# Fitting an antibody to a Pseudomonas SMI1/KNR4 protein

The surface this antibody covers has a mixed chemistry. A helical stretch presents charged side chains beside leucines, a patch of aromatic rings offers nonpolar contact, and nearby loops carry aspartate and glutamate. It belongs to an SMI1/KNR4 family protein from Pseudomonas aeruginosa. All structures and binding outcomes here are computed predictions, not measurements.

Target sequence: MPYSRGGRFLSIGEIARESKLWSNLLNTGAFKGFKPEPQSGVAATWWSDLWIPFAANDEGDCICLDLEPAAEGAKGQVIQVWHDDGGREVLAGSFEKFVSDILR

Starting antibody Fv: VH: QVQLVQSGAEVKKPGASVKVSCKASGYGFRMYTIHWVRQAPGQGLEWMGNINPYNGDTNYAEKFKNRVTMTRDTSISTAYMELSRLRSDDTAVYYCARSLPVIALDYWGQGTLVTVSS VL: DIVMTQSPLSLPVTPGEPASISCRSSQNLDDDDVYYVLEWYLQKPGQSPQLLIYKNSWRKSGVPDRFSGSGSGTDFTLKISRVEAEDVGVYYCFQTAKSPLTFGQGTKVEIK

In silico complex, binder last:
Amino acid sequence: MPYSRGGRFLSIGEIARESKLWSNLLNTGAFKGFKPEPQSGVAATWWSDLWIPFAANDEGDCICLDLEPAAEGAKGQVIQVWHDDGGREVLAGSFEKFVSDILR
Amino acid sequence: QVQLVQSGAEVKKPGASVKVSCKASGYGFRMYTIHWVRQAPGQGLEWMGNINPYNGDTNYAEKFKNRVTMTRDTSISTAYMELSRLRSDDTAVYYCARSLPVIALDYWGQGTLVTVSS
Amino acid sequence: DIVMTQSPLSLPVTPGEPASISCRSSQNLDDDDVYYVLEWYLQKPGQSPQLLIYKNSWRKSGVPDRFSGSGSGTDFTLKISRVEAEDVGVYYCFQTAKSPLTFGQGTKVEIK
Repeated sequence: MPYSRGGRFLSIGEIARESKLWSNLLNTGAFKGFKPEPQSGVAATWWSDLWIPFAANDEGDCICLDLEPAAEGAKGQVIQVWHDDGGREVLAGSFEKFVSDILR
Repeated sequence: QVQLVQSGAEVKKPGASVKVSCKASGYGFRMYTIHWVRQAPGQGLEWMGNINPYNGDTNYAEKFKNRVTMTRDTSISTAYMELSRLRSDDTAVYYCARSLPVIALDYWGQGTLVTVSS
Repeated sequence: DIVMTQSPLSLPVTPGEPASISCRSSQNLDDDDVYYVLEWYLQKPGQSPQLLIYKNSWRKSGVPDRFSGSGSGTDFTLKISRVEAEDVGVYYCFQTAKSPLTFGQGTKVEIK
């Protein structure tokens, strides 16, 4: 089911491949010099391998389950990751809340 | 609004050099890799190389490695491609295009015709 | 170098009918943990190329949903479910798996 933010949920196989795409980019230095601008509670990094991309849009952005939040964040919070901007915003405090919000 | 505006057409003799410019506007120039792609008349697209505008690192196709230099001036958001020791089969339209790591070549310049003739 | 071979090279179509363009790579593009390295571009007459599809099958924002990309490994396909007059031009596949990055030779789509 598509979510209302201009993208869709990914299958398990798609999640794995999307995660590997971002991990390979991180490990090869593709984000060198990019400056993260996270919301409080999100780690100050462009990408983390503990961010699980479960939805993506046609602009290269994704929505992640955050398994490595900063001190004020909740493990399992849902965050927006932009491909071309350092903003990292908390969309919901949990996956259940996120799904509840888009079903309203 | 994103734009890549290239310098004008050039006519060169064999053995000369040409330097094509690509001026970017409407986005953060240092975040997007600039690629150079050429197209000989009636032919397909050929990737020449790219440059990371943040640090100036380049990757060149082996075919051009000894004749091409890609540079940038971040203060004026401009990338450059210089091709030396020109020969008649370098006659082509030369394009610049930008990319981010996740997104492909989403915006292209208008192209610059370089004609090499005796 | 990875050679990308497109078929057909010329594709005359009637508006409203489907079209399909094949792109085959000389090497497997899905080597261990390398994914999403195939893109499709359209060059309309007199214009610069424009991105249609990236990551094998993802439509760039603003590209009509009649365009779809599919494939993996060595075989990739671009489909147009109902060709429109504005779809004429030359279609290129492009691989980013290995340097040098390489285009297919192009498929010219035109109204017959």

Binder residues are marked HC (heavy chain) or LC (light chain), and unmarked residues belong to the target. Numbering runs sequentially along each chain.

At the start, HC Met31 rests against the target's Phe34 and Trp46, while CDR-H3 reaches from Leu25 and Trp22 to Glu59 and His83. CDR-L1 lies along the helix at Arg17 and Lys20, and CDR-L2 pairs lysines with Glu18 and Glu59. Each step modifies the best design so far, and only improvements carry forward.

## Step 1: HC Leu100Pro/Ile103Asn, LC Tyr35Phe

The prediction for HC Leu100Pro/Ile103Asn with LC Tyr35Phe: worse binding. HC Leu100 originally touches Phe34, His83 and Asp84, HC Ile103 meets Glu59 and Gly60, and LC Tyr35 lies against Arg17 and Lys20. The variant cannot be placed reliably, so its contacts offer no explanation.

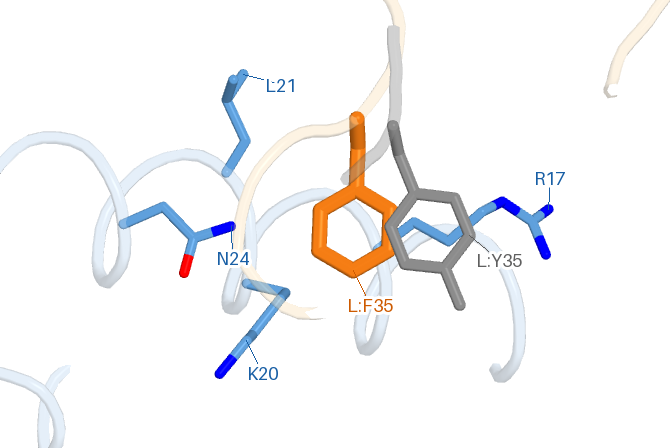
LC Tyr35Phe overlaid on the earlier pose, with the old side chain gray, the new one orange, and target Arg17, Lys20, Leu21 and Asn24 blue. Throughout, dashed lines are the polar contacts of just the one model drawn; the text counts only contacts that most of the models share.

## Step 2: HC Leu100Asn, LC Lys60Thr/Ser61Lys

If the binder takes on HC Leu100Asn and LC Lys60Thr/Ser61Lys, its predicted engagement is greatly enhanced. In CDR-L2, the salt bridge to Glu59 passes from LC position 60 to LC Lys61, which also leans on Asp58. HC Asn100 gives up the leucine's packing and only grazes His83. These contacts do not readily explain so large a gain. All three substitutions carry forward.

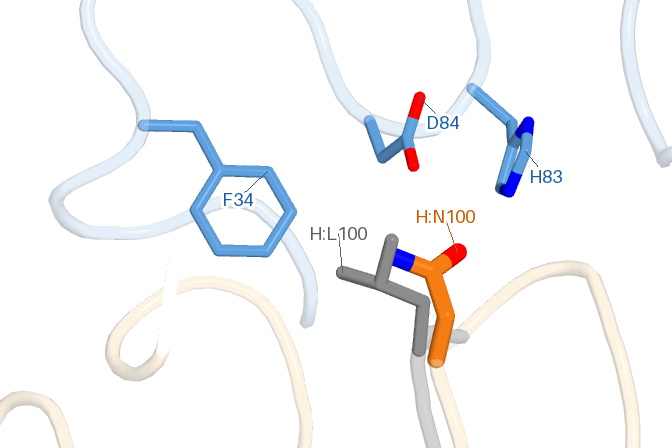
HC Leu100Asn with target Phe34, His83 and Asp84.

## Step 3: HC Asn100Asp/Ile103Glu, LC Lys55Asp

Against the target, HC Asn100Asp/Ile103Glu with LC Lys55Asp makes for a worse predicted binder. LC Asp55 loses the lysine's salt bridge to Glu18, and HC Glu103 loses the isoleucine's contact with Glu59. The antibody sits differently, with HC Asp100 pairing with Arg17. Placing acids opposite acids plausibly disfavors the old arrangement.

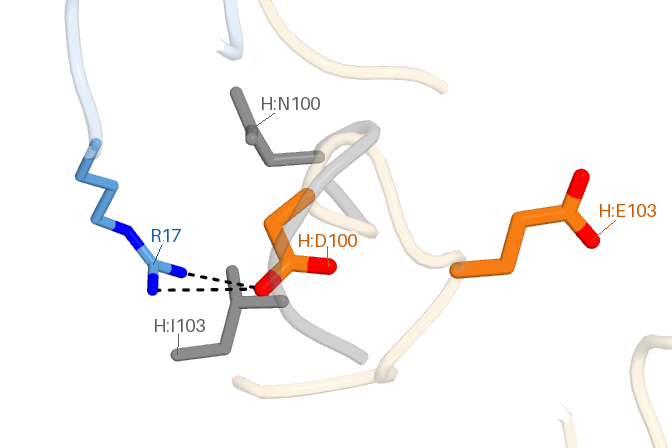
HC Asn100Asp/Ile103Glu with target Arg17, the old binder overlaid on the new pose.

## Step 4: HC Asn100Phe, LC Tyr54Asn/Thr60Met

Under HC Asn100Phe and LC Tyr54Asn/Thr60Met, modelled affinity moves sharply downward. The original residues contact little: HC Asn100 brushes His83, framework LC Tyr54 skims Asn57 and Asp58, and LC Thr60 has no lasting partner. With no dependable structure for the variant, the cause stays open.

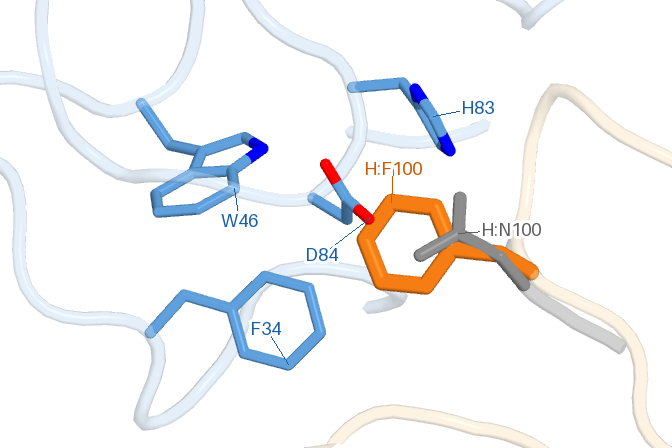
HC Asn100Phe with target Phe34, Trp46, His83 and Asp84.

## Step 5: HC Pro101Asp/Val102Thr, LC Trp58His

Predicted binding by the HC Pro101Asp/Val102Thr, LC Trp58His variant trails far behind that of the best design so far. Beforehand, HC Pro101 meets Leu25, HC Val102 meets Trp22 and Gly60, and LC Trp58 covers Leu10 and Ala56. More polar replacements may weaken these largely hydrophobic contacts, though the new placement is too uncertain to tell.

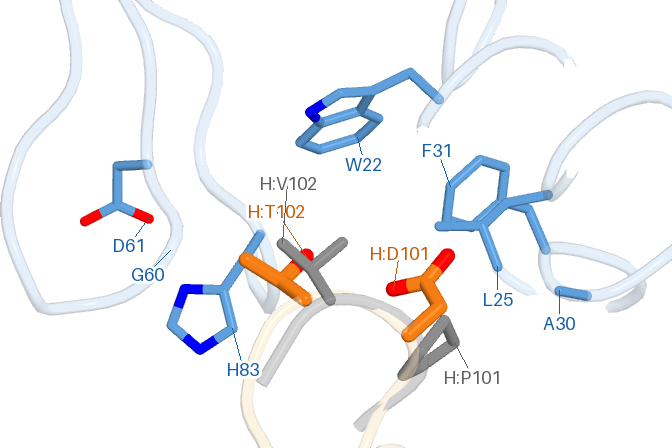
HC Pro101Asp/Val102Thr overlaid on the earlier pose, near target Trp22, Leu25 and Gly60.

## Step 6: LC Tyr35Phe/Trp58Met/Lys61Ser

The binder is modified through LC Tyr35Phe/Trp58Met/Lys61Ser, and its computed affinity falls steeply. LC Phe35 keeps Lys20 and adds Arg17. However, LC Met58 leaves Leu10 and Ala56 and merely brushes Arg8, while LC Ser61 drops the Glu59 salt bridge. Losing the broad tryptophan ring may matter, but its effect is not isolated.

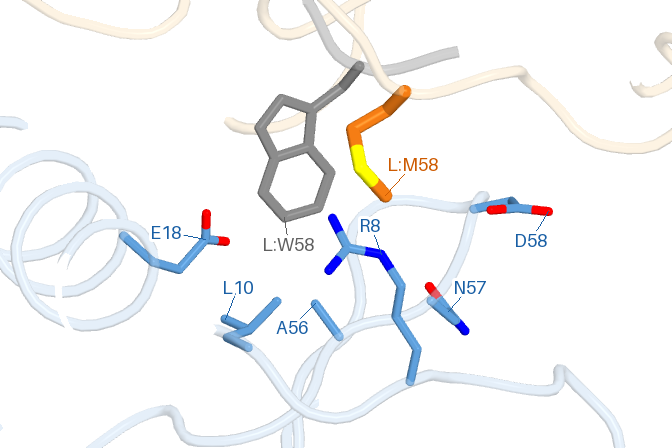
LC Trp58Met with target Arg8, Leu10 and Ala56.

## Step 7: HC Pro101Gln, LC Asp33Arg/Lys61Arg

For HC Pro101Gln with LC Asp33Arg/Lys61Arg, the computed call is worse. HC Gln101 still touches Leu25, and LC Arg61 bridges to Asp58 as well as Glu59. LC Arg33 trades a salt bridge with Lys20 for a backbone hydrogen bond with Arg17. Positive charge beside these basic residues, or the loss of proline's rigidity, could be the cost.

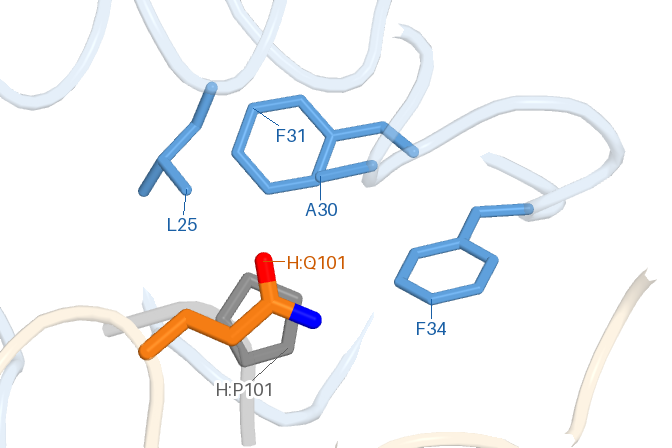
HC Pro101Gln with target Leu25, Ala30, Phe31 and Phe34.

## Step 8: HC Asn100Asp/Pro101Tyr, LC Thr60Ile

With HC Asn100Asp/Pro101Tyr and LC Thr60Ile, engagement is expected to be impaired. HC Tyr101 extends beyond Leu25 into the aromatic patch and hydrogen-bonds to Trp46, HC Asp100 bonds to His83, and LC Ile60 grazes Asp58. Meanwhile, HC Tyr32 loses its hold on His83 and Asp84. The new contacts may come at that residue's expense.

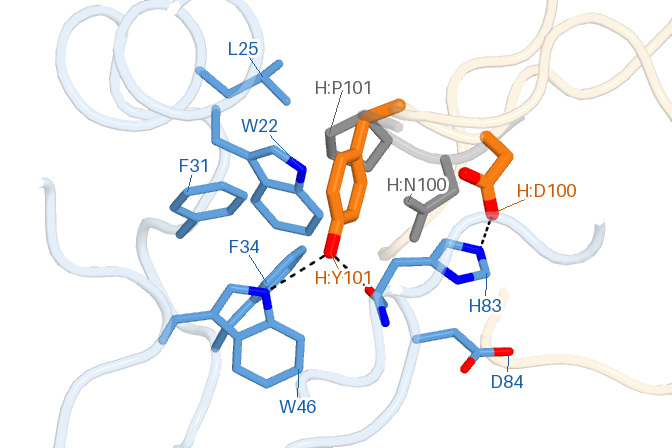
HC Asn100Asp/Pro101Tyr with target Trp22, Leu25, Phe34, Trp46 and His83.

## Step 9: HC Met31Phe/Tyr32Ser, LC Lys61Asn

HC Met31Phe/Tyr32Ser with LC Lys61Asn makes for a much worse modelled binder. In CDR-H1, HC Phe31 keeps methionine's partners, Phe34, Trp46 and Asp84, but the short HC Ser32 no longer reaches His83 or Asp84. LC Asn61 stays against Asp58 without the Glu59 salt bridge. The lost polar contacts seem the likelier cause.

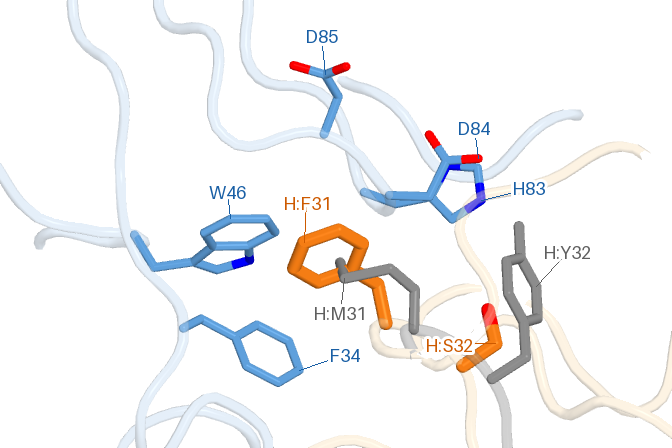
HC Met31Phe/Tyr32Ser with target Phe34, Trp46, His83 and Asp84.

## Step 10: HC Gly28Thr/Met31Phe/Ser99Gly, LC Lys61Ser

Under HC Gly28Thr/Met31Phe/Ser99Gly and LC Lys61Ser, predicted affinity moves upward. HC Phe31 sets a ring against Phe34 and Trp46, retains Asp84 and adds Asp85. HC positions 28 and 99 have no stable target contact before or after, though they could affect loop shape. LC Ser61 surrenders the Glu59 salt bridge, which appears dispensable here. All four substitutions are kept, and none can take sole credit.

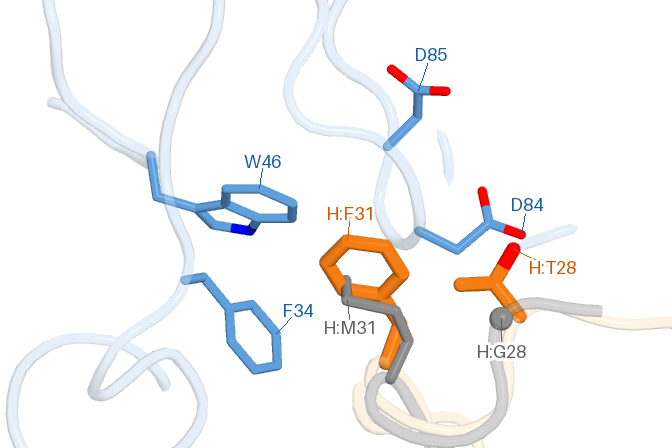
HC Gly28Thr/Met31Phe with target Phe34, Trp46, Asp84 and Asp85.

## Step 11: HC Ile103Asn, LC Tyr54Arg/Ser61Glu

Modelled binding with HC Ile103Asn and LC Tyr54Arg/Ser61Glu trails that of the best design so far. LC Arg54 gains a salt bridge to Asp58, but HC Asn103 lets go of Glu59 and Gly60, and HC Tyr32 loses Asp84. LC Glu61 also brings negative charge near Asp58. Together these may outweigh the new ion pair.

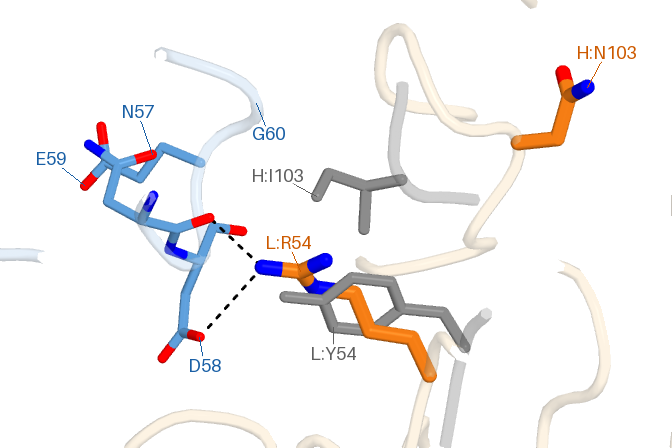
LC Tyr54Arg and HC Ile103Asn with target Asn57, Asp58, Glu59 and Gly60.

## Step 12: HC Phe31Met/Asp106Asn, LC Thr60Lys

The binder receives HC Phe31Met/Asp106Asn and LC Thr60Lys, and its expected affinity falls. HC Met31 holds Phe34 and Trp46 but loses Asp84 and Asp85. HC Asn106 and LC Lys60, at previously unengaged positions, only skim the loop around Asp58. CDR-H3 gains contacts there while losing Leu25 and Trp22. Reduced packing is a plausible cause.

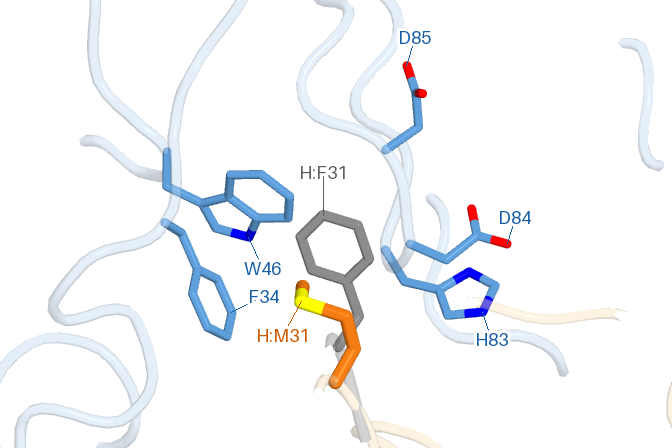
HC Phe31Met with target Phe34, Trp46, Asp84 and Asp85.

## Step 13: HC Phe31Tyr/Val102His, LC Tyr36Trp

The prediction for HC Phe31Tyr/Val102His with LC Tyr36Trp: about the same. HC Tyr31 preserves the aromatic packing, and HC His102 leaves Trp22 but hydrogen-bonds to Glu18 and the Asn57 backbone. LC Trp36 swaps a hydrogen bond to Arg17 for broader contact with Glu14, Arg17 and Glu18. Gains and losses may cancel, and the variant is not kept.

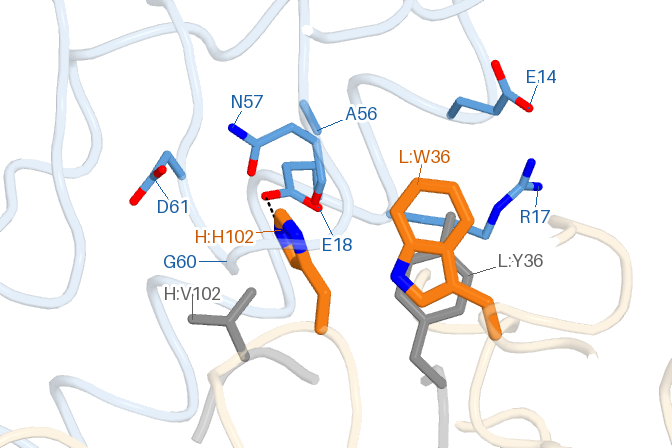
HC Val102His and LC Tyr36Trp with target Glu14, Arg17, Glu18 and Asn57.

## Step 14: HC Asn100Glu/Pro101Val, LC Asp33Leu

If the binder takes on HC Asn100Glu/Pro101Val and LC Asp33Leu, its predicted engagement is severely impaired. HC Asn100 had been bonding to His83 and the Glu59 backbone, HC Pro101 touching Leu25, and LC Asp33 pairing with Lys20. No trustworthy complex emerges, but leucine cannot form that salt bridge, and glutamate may be repelled by Glu59.

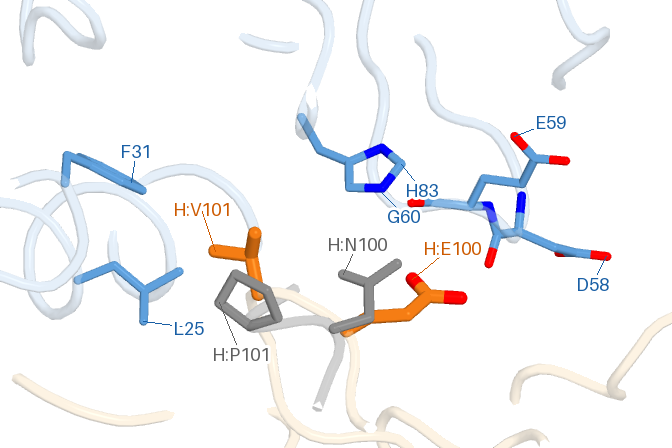
HC Asn100Glu/Pro101Val with target Leu25, Asp58, Glu59 and His83.

## Step 15: HC Tyr54Trp/Ile103Thr, LC Tyr36Leu/Lys55Tyr

Against the target, HC Tyr54Trp/Ile103Thr with LC Tyr36Leu/Lys55Tyr makes for a far worse predicted binder. The substitutions affect contacts across the site: HC Tyr54 with Gly33 and Phe34, HC Ile103 with Glu59 and Gly60, LC Tyr36 with Arg17, and LC Lys55 with Glu18. The variant's position is unresolved, so blame cannot be assigned.

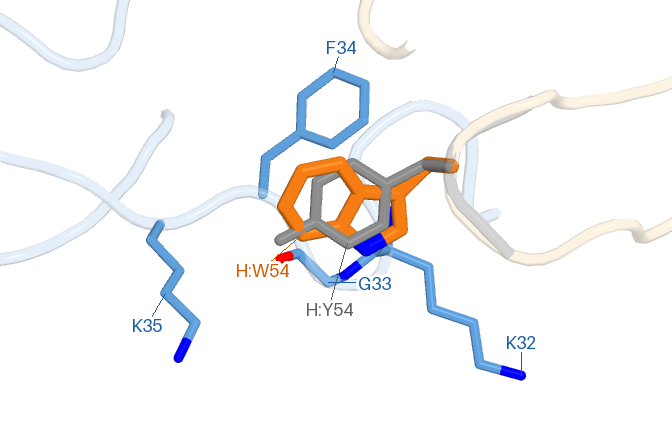
HC Tyr54Trp overlaid on the earlier pose, near target Lys32, Gly33, Phe34 and Lys35.

## Step 16: HC Tyr32His/Asp106Gln, LC Thr60Lys

Under HC Tyr32His/Asp106Gln and LC Thr60Lys, computed affinity moves upward. HC His32 keeps the hydrogen bond to His83 while releasing Asp84. Previously idle positions engage, with HC Gln106 hydrogen-bonding to Glu59 and LC Lys60 forming a salt bridge to Asp58. Elsewhere, HC Asp57 pairs with Lys32.

Removing an acid and adding a base should suit the Asp58 loop. Yet step 12 makes a similar charge change and loses, so the accompanying residues probably matter. All three substitutions carry forward.

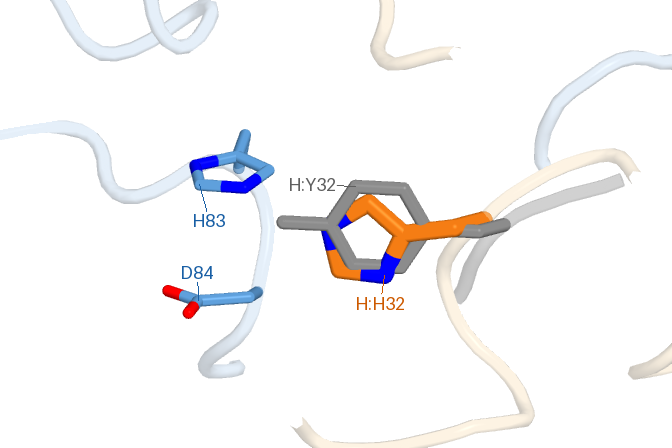
HC Tyr32His with target His83 and Asp84.

## Step 17: HC Tyr54Ser/Asn100Leu, LC Tyr36Val

Predicted binding with HC Tyr54Ser/Asn100Leu and LC Tyr36Val lags far behind that of the best design so far. In CDR-H2, HC Ser54 loses the tyrosine's grip on Gly33, Phe34 and Lys35. HC Leu100 still touches Glu59 but lacks the bonds to the Asp58 and Glu59 backbone. LC Val36 leaves Leu21 and scarcely reaches Arg17. The antibody shifts, plausibly because several anchors weaken together.

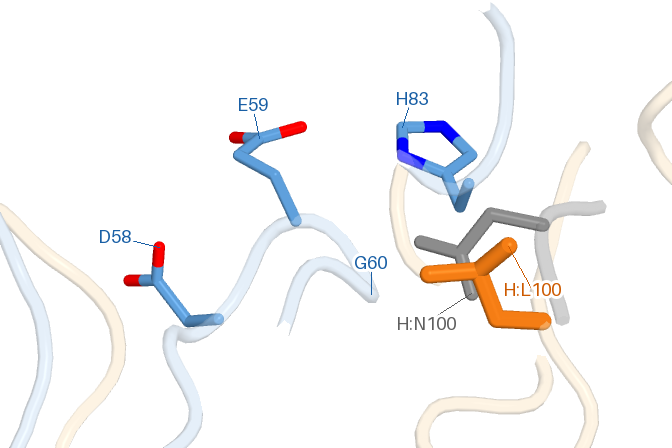
HC Asn100Leu with target Asp58, Glu59, Gly60 and His83.

## What this target wants from a binder

The overall best design comes from step 16 and is predicted to bind far better than the start, with a confidently modelled interface. It carries HC Gly28Thr/Met31Phe/Tyr32His/Ser99Gly/Leu100Asn/Asp106Gln, while the light chain has returned to its starting sequence.

Final design: VH: QVQLVQSGAEVKKPGASVKVSCKASGYTFRFHTIHWVRQAPGQGLEWMGNINPYNGDTNYAEKFKNRVTMTRDTSISTAYMELSRLRSDDTAVYYCARGNPVIALQYWGQGTLVTVSS VL: DIVMTQSPLSLPVTPGEPASISCRSSQNLDDDDVYYVLEWYLQKPGQSPQLLIYKNSWRKSGVPDRFSGSGSGTDFTLKISRVEAEDVGVYYCFQTAKSPLTFGQGTKVEIK

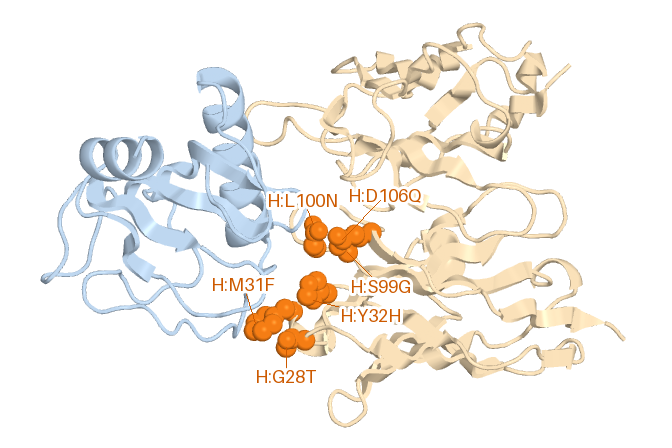
The final complex, with the target pale blue, the binder pale orange and side chains that differ from the start as orange spheres.

Because substitutions always come in groups, preferences at single positions are inferences. In the heavy chain, the predictions favor an aromatic ring at HC 31 against Phe34 and Trp46, a hydrogen-bonding ring at HC 32 for His83, and HC Tyr54 along the Gly33 loop. They also favor neutral amides at HC 100 and HC 106 facing the acidic Asp58 and Glu59 loop, with HC Pro101 and HC Ile103 supplying packing. HC 102 accepts valine or, in one combination, histidine.

In the light chain, the predictions favor large rings at LC 36 against Arg17 and at LC 58 against Leu10. Charges are best kept complementary, with LC Lys55 opposite Glu18, LC Asp33 near the basic part of the helix and, given suitable neighbors, LC Lys60 opposite Asp58.

The predictions disfavor adding acids to CDR-H3, shrinking the aromatic anchors, and gaining new contacts at the cost of established ones.